Side-chain substitutions in a minibinder modelled against a Pseudomonadota acyltransferase

The target was an acyltransferase from Pseudomonadota, possibly a single domain of it, with the sequence: MVIAGNGLLQIGDGTTINEGCRISAFHDVRIGAGCLFAPGVSVLDIDHRFDARDVPIKDQGYRTAPVVIGDEVWLGANAVVVRGVRIGRGAIVGANSVVTRDVPDYAIVGGVPARLLRMRPE

The starting binder had the sequence: MVIRIDSFEEFPDRVELEADLRIGDLRLRIRAVLRDGRVRLRIRRGGEELEMEPSELDSSEFSRKELRMLRLAVRVFRDHVEFGLRSQ

In silico complex, binder last:
Amino acid sequence: MVIAGNGLLQIGDGTTINEGCRISAFHDVRIGAGCLFAPGVSVLDIDHRFDARDVPIKDQGYRTAPVVIGDEVWLGANAVVVRGVRIGRGAIVGANSVVTRDVPDYAIVGGVPARLLRMRPE
Amino acid sequence: MVIRIDSFEEFPDRVELEADLRIGDLRLRIRAVLRDGRVRLRIRRGGEELEMEPSELDSSEFSRKELRMLRLAVRVFRDHVEFGLRSQ
């Protein structure tokens, strides 16, 4: 075993994951029930370290952090969710967005990096 | 579905991984062999064992939901191999 230790992926009932989606589960990725993943979504729980300038990035190792996606989340086409992010229940992530920070329940976010656009109506 | 990858071995000509996979009440042990961009699967269900490529997965052995989840699992396995080996 090299760097790929135990990995866990959980996906709740009724979640639809369309073509082209990629999920990296080197630590923990937990996805709730009833989510909609549009085509091309990426969920990544790992990335390269890069703190040392005098070492090539490929030689600096990795870091992981869990990704948690709540129930009934809609991830737009080609959205990216990076390690350590929690996306709240009912949130919507716009197409082509990169989510680098936690998203509150029922929030609509978008952009690179994703920012709050508004909340879903009550 | 739950996927737990708990064995990963690199050989000169291939990569092998093993994982437990659960889809509802279905429990599988999967050994995936990745060689030259191709994947072969050894799927153990209870005392039965199936050996196939992902393209051979069909409804004769698995429900439609199970097939969708198995195909996703294969993509996860490929990603696990690609990312896990690049810096070693």

All structures and outcomes were computed rather than measured, with the effect of each change judged from how a predicted interface was rated.

The first candidate changed R to M at position 75, in the binder's helix, where the arginine had only grazed target N18 and C21. The substitution was predicted to improve binding. The methionine lay against target R22, although binder L72 lost contact with target I17. Removing a positive charge near a target arginine may have helped, and the candidate became the parent sequence.

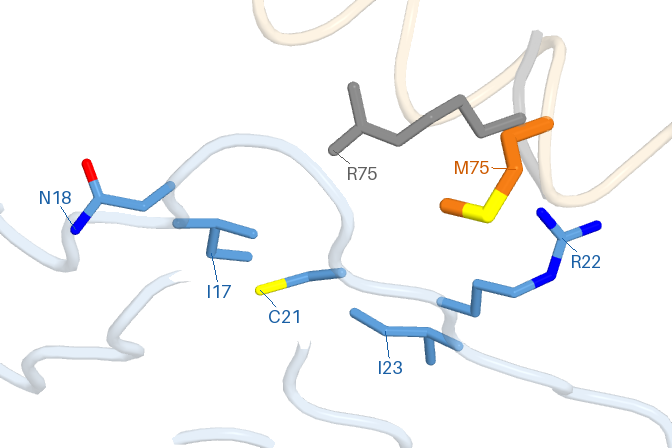
R to M at position 75 near target N18, C21 and R22, with the old side chain gray, the new one orange and target residues blue. The close-ups each come from a single predicted structure, whose polar contacts are dashed; the text goes by what most predictions agree on, which may be fewer bonds.

H to R at position 80 replaced a helix histidine that rested against target F26. The modelled interface deteriorated. The arginine kept that contact and hydrogen-bonded to the backbone of target G5, but binder R4 and F8 parted from target L8 and A4, respectively. The longer side chain may have disturbed the neighboring strand, and H80 was retained.

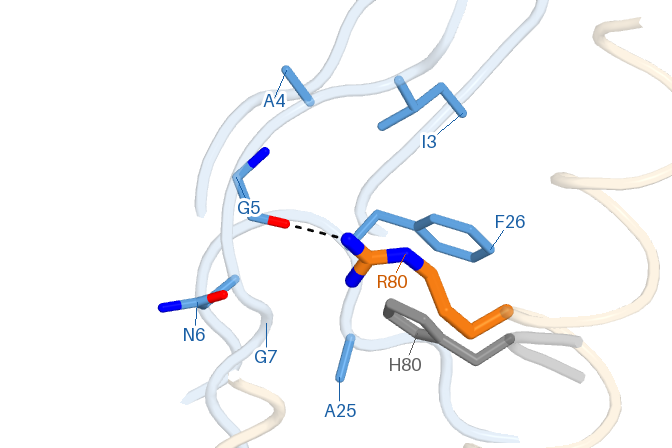
H to R at position 80, with target G5 and F26.

Next came M to N at position 75, where the methionine lay against target R22. Predicted binding was essentially unchanged, and the methionine stayed. The asparagine made no consistent target contact, which suggested that the earlier gain owed more to removing arginine than to packing by methionine.

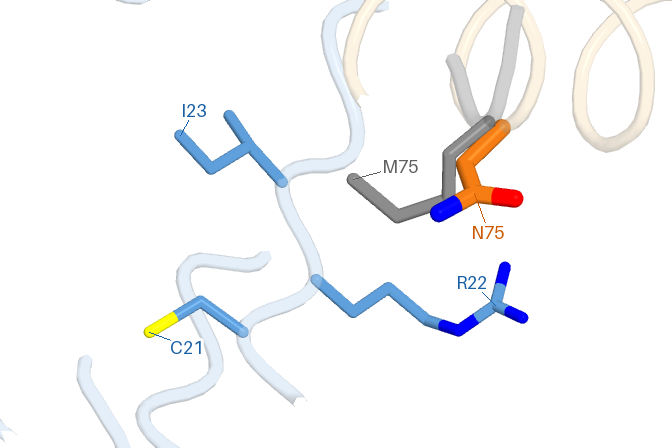
M to N at position 75, beside target C21, R22 and I23.

D to S at position 79 removed a helix aspartate that formed a salt bridge with target R22. The result was a predicted gain. The serine touched target R22 and I23 and hydrogen-bonded to the I23 backbone. The binder also shifted, bringing its L72, V76 and H80 against target I17, L9 and S24, respectively, while giving up contacts between its F8 and target A4 and between its L72 and target I23. A small hydroxyl-bearing side chain probably let the helix settle more favorably, and S79 entered the parent sequence.

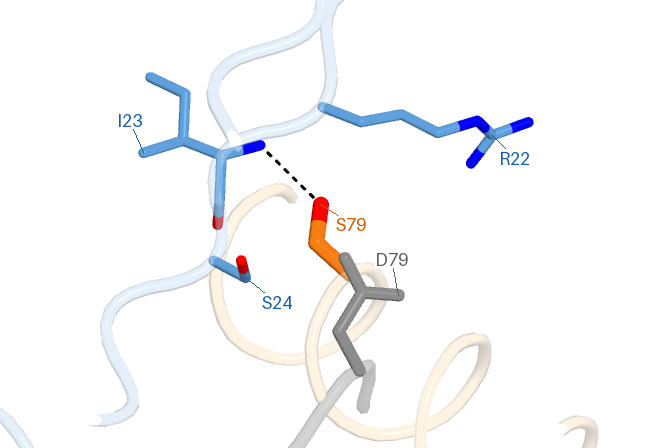
D to S at position 79, with target R22, I23 and S24.

In the binder's first strand, D to N at position 6 altered a residue that only brushed target G5 and N6. The modelled interface was rated about the same. A backbone hydrogen bond to target G5 appeared, but neither this nor the removal of charge seemed to count for much, and the substitution was not kept.

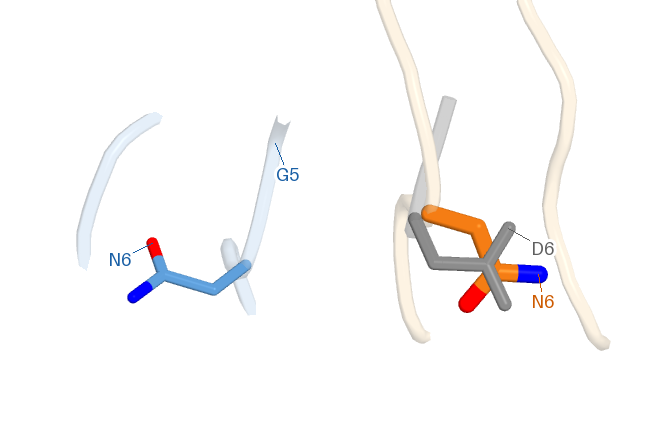
D to N at position 6, next to target G5 and N6.

G to V at position 84 added a side chain at a helix site with no regular target contact. This was predicted to be neutral. The valine reached target F26, but binder R86 came near the like-charged target R22, and binder E9 left target V2. These effects may have cancelled, and the glycine remained.

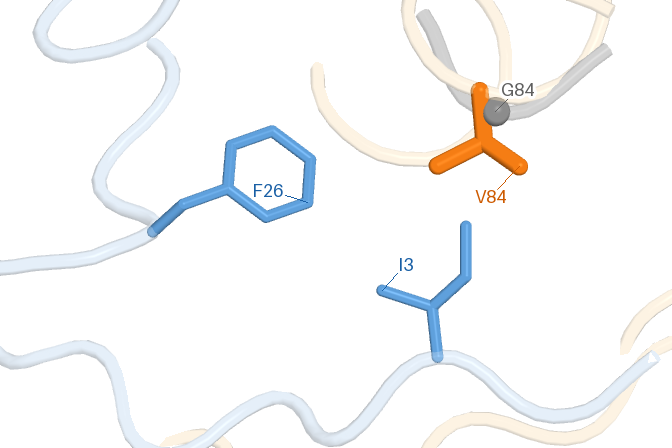
G to V at position 84, with target I3 and F26.

F to M at position 8 changed a strand residue that met target I3 through both side-chain packing and a backbone hydrogen bond. The substitution was predicted to impair binding and was dropped. Methionine preserved both interactions, yet binder H80 lost its contact with target S24 and its hydrogen bond to the A25 backbone. The rigid phenyl ring may have supported the nearby helix better than a flexible chain could.

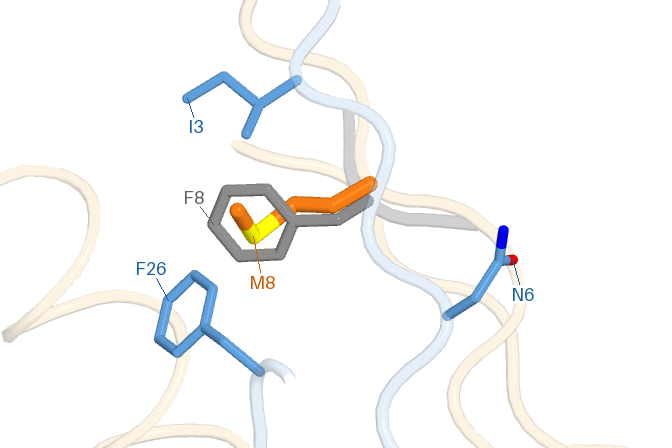
F to M at position 8, near target I3 and F26.

Further along that strand, E to Y at position 10 replaced a glutamate that lay against target M1 and paired with its backbone. A large predicted loss followed, and the binder could no longer be placed reliably on the target. The bulky ring might have interfered with the strand pairing, but without a dependable structure this was conjecture. E10 was retained.

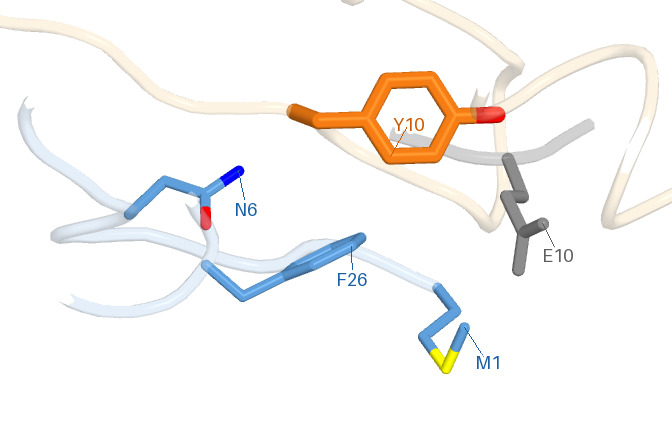
E to Y at position 10, with the variant laid onto the earlier design's pose near target M1, N6 and F26.

V to A at position 76 shortened a helix side chain that touched target L9. The modelled interface deteriorated sharply, leaving no trustworthy arrangement of the two chains. Alanine may have left a gap in the hydrophobic packing, either against the target or within the binder, and the valine stayed.

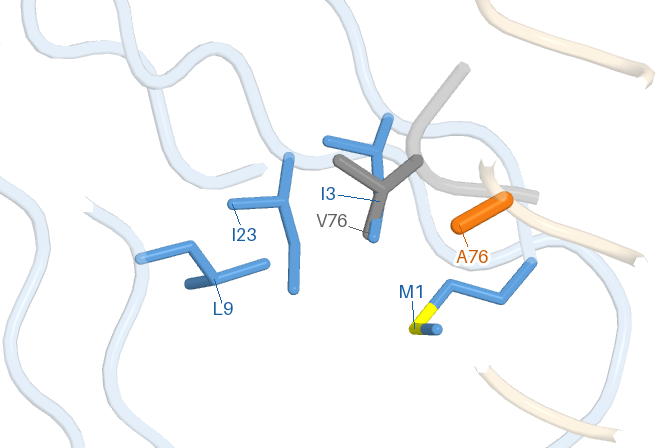
V to A at position 76, with target I3, L9 and I23.

E to P at position 82 removed a helix glutamate that was salt-bridged to target R22. This brought a large predicted gain, and the candidate became the parent sequence. The proline scarcely reached that arginine. Elsewhere, binder I5 gained contact with target G7 and binder F8 formed a backbone hydrogen bond with target A4, while binder V76 lost contact with target L9 and binder S79 lost its packing against target R22 and I23. Proline tends to bend or end a helix and may have allowed closer strand pairing, although the contacts did not clearly account for the size of the effect.

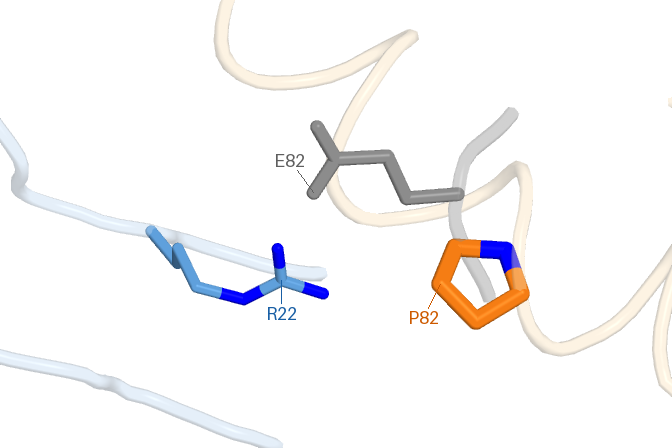
E to P at position 82, beside target R22.

V to I at position 2 enlarged a strand residue in only marginal contact with target L8, L9 and Q10. The substitution was predicted to impair binding severely and was discarded. Isoleucine was just as peripheral, so its own contacts offered no explanation. Some packing appeared elsewhere, but the newly gained contacts of binder I5 and F8 disappeared, as did that between binder F83 and target F26, suggesting an indirect disturbance of the fit.

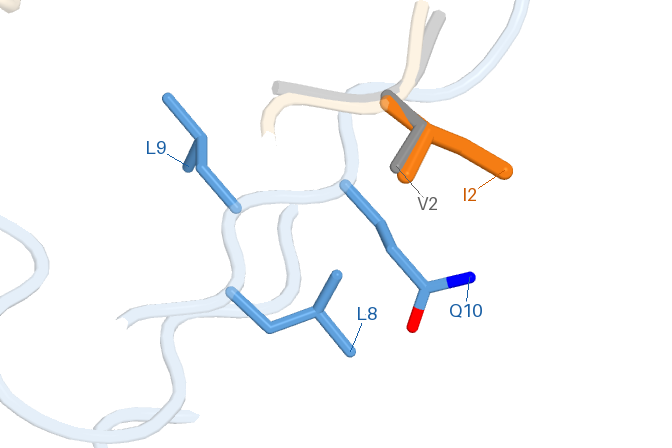
V to I at position 2, alongside target L8, L9 and Q10.

L to I at position 72 changed the branching of a helix residue that now rested against target I11. The modelled interface improved. The isoleucine contacted target I17 instead, and its shape probably suited this hydrophobic patch better. I72 was carried into the parent sequence.

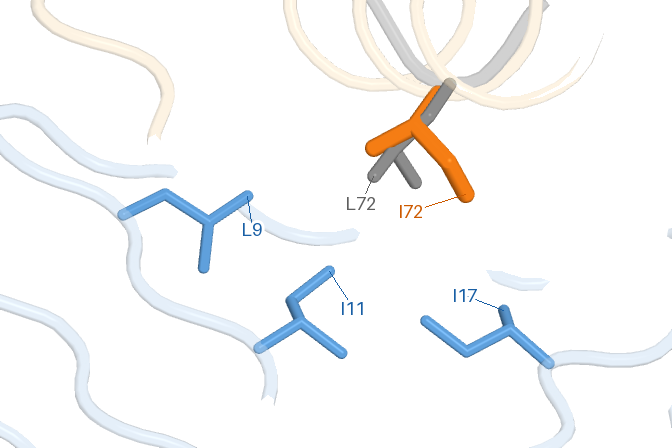
L to I at position 72, with target L9, I11 and I17.

I to T at position 3 altered a strand residue that both touched target L9 and hydrogen-bonded to its backbone. The outcome was a predicted loss, so I3 remained in the binder. Threonine kept the hydrogen bond but not the packing. Binder F8 also lost its bond to target A4, and binder I72 moved from target I17 to I11. The smaller, polar side chain was probably a poor partner for leucine.

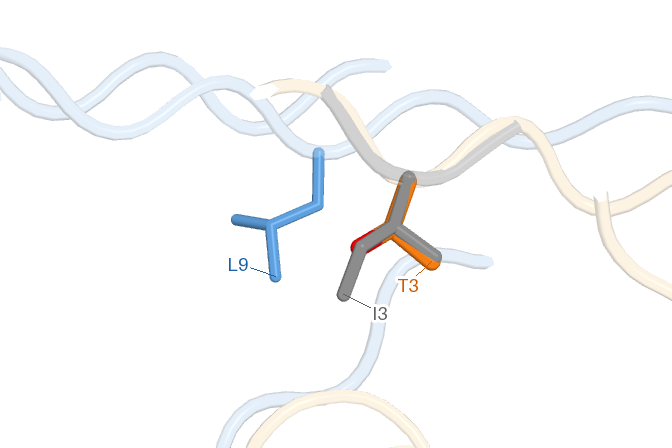
I to T at position 3, next to target L9.

F to W at position 8 enlarged a ring that by now contacted target I3 and F26, on a residue whose backbone paired with target I3 and A4. Predicted binding fell steeply, and the candidate was set aside. Tryptophan kept the side-chain contacts but lost that backbone pairing. Binder I5 came away from target N6, G7 and A25, and binder R86 approached target R22. The larger ring probably pried the strands apart, which, together with the methionine result, pointed to a site closely fitted to phenylalanine.

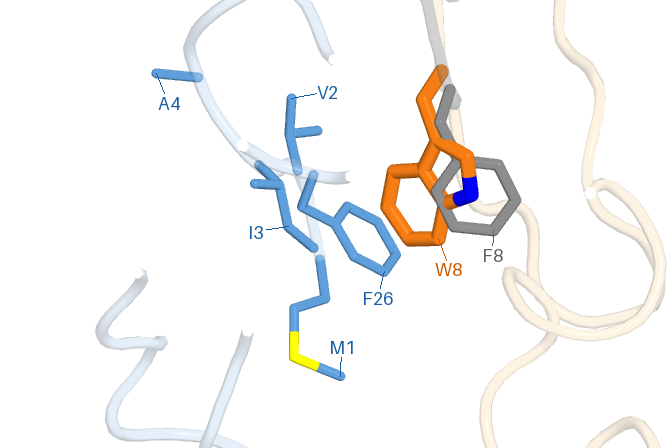
F to W at position 8, with target I3, A4 and F26.

S to M at position 79 replaced the serine that hydrogen-bonded to the backbone of target I23. The modelled interface deteriorated, and S79 was kept. Methionine lay against target R22 and S24 without that bond. Binder I5 lost contact with target G7 and A25, and binder F8 lost its backbone bond to target I3. Like the original aspartate, methionine seemed less able than serine to sit close to the target backbone.

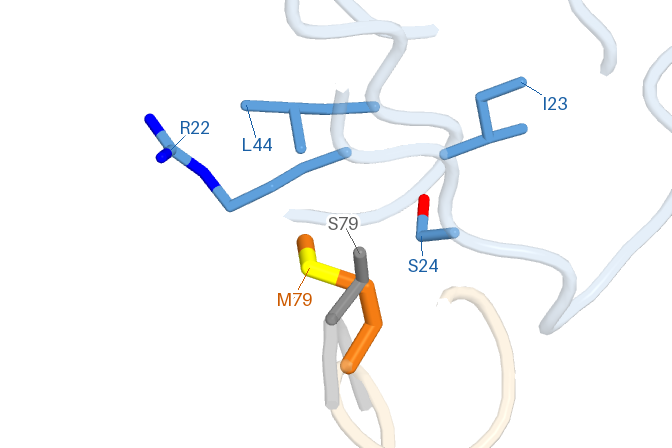
S to M at position 79, near target R22, I23 and S24.

F to L at position 83 changed a helix residue that touched target F26, I46 and Y62 and made a backbone hydrogen bond to Y62. The substitution was predicted to impair binding and was not adopted. Leucine kept these interactions except for the packing against Y62, while binder I5 lost its bond to target N6 and binder F8 left target F26. An aromatic ring apparently spanned this patch more fully.

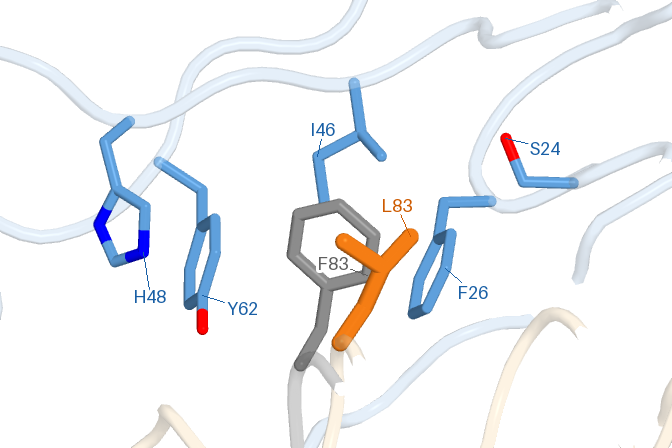
F to L at position 83, with target F26, I46 and Y62.

The best design overall combined L to I at position 72, R to M at position 75, D to S at position 79 and E to P at position 82. Its interface was confidently modelled and showed a large predicted gain over the start. Its sequence was: MVIRIDSFEEFPDRVELEADLRIGDLRLRIRAVLRDGRVRLRIRRGGEELEMEPSELDSSEFSRKELRMLRIAVMVFRSHVPFGLRSQ

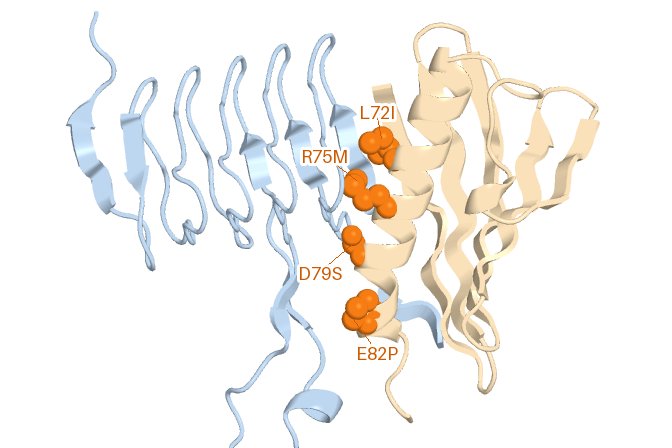
The whole final complex, with the target pale blue, the binder pale orange and side chains that differ from the start as orange spheres.

For this target, the predictions favored a binder strand whose positions 1, 3, 5, 8 and 10 paired with the backbone between target M1 and I11. That strand did best with a hydrophobic isoleucine at position 3 against target L9 and phenylalanine at position 8 against target I3 and F26. Along the binder's helix, they favored isoleucine at 72 against target I17, an uncharged residue at 75, valine at 76, a small hydrogen-bonding serine at 79 for the target I23 backbone, histidine at 80 against target S24 to F26, proline at 82, and phenylalanine at 83 across target F26, I46 and Y62.

The predictions disfavored added bulk at binder positions 2, 8, 10 and 79, arginine at 75 or 80, smaller side chains at 3, 76 and 83, and a flexible methionine at 8. Salt bridges to target R22 proved dispensable in the models, and new local contacts brought no predicted benefit when they came at the expense of the strand pairing.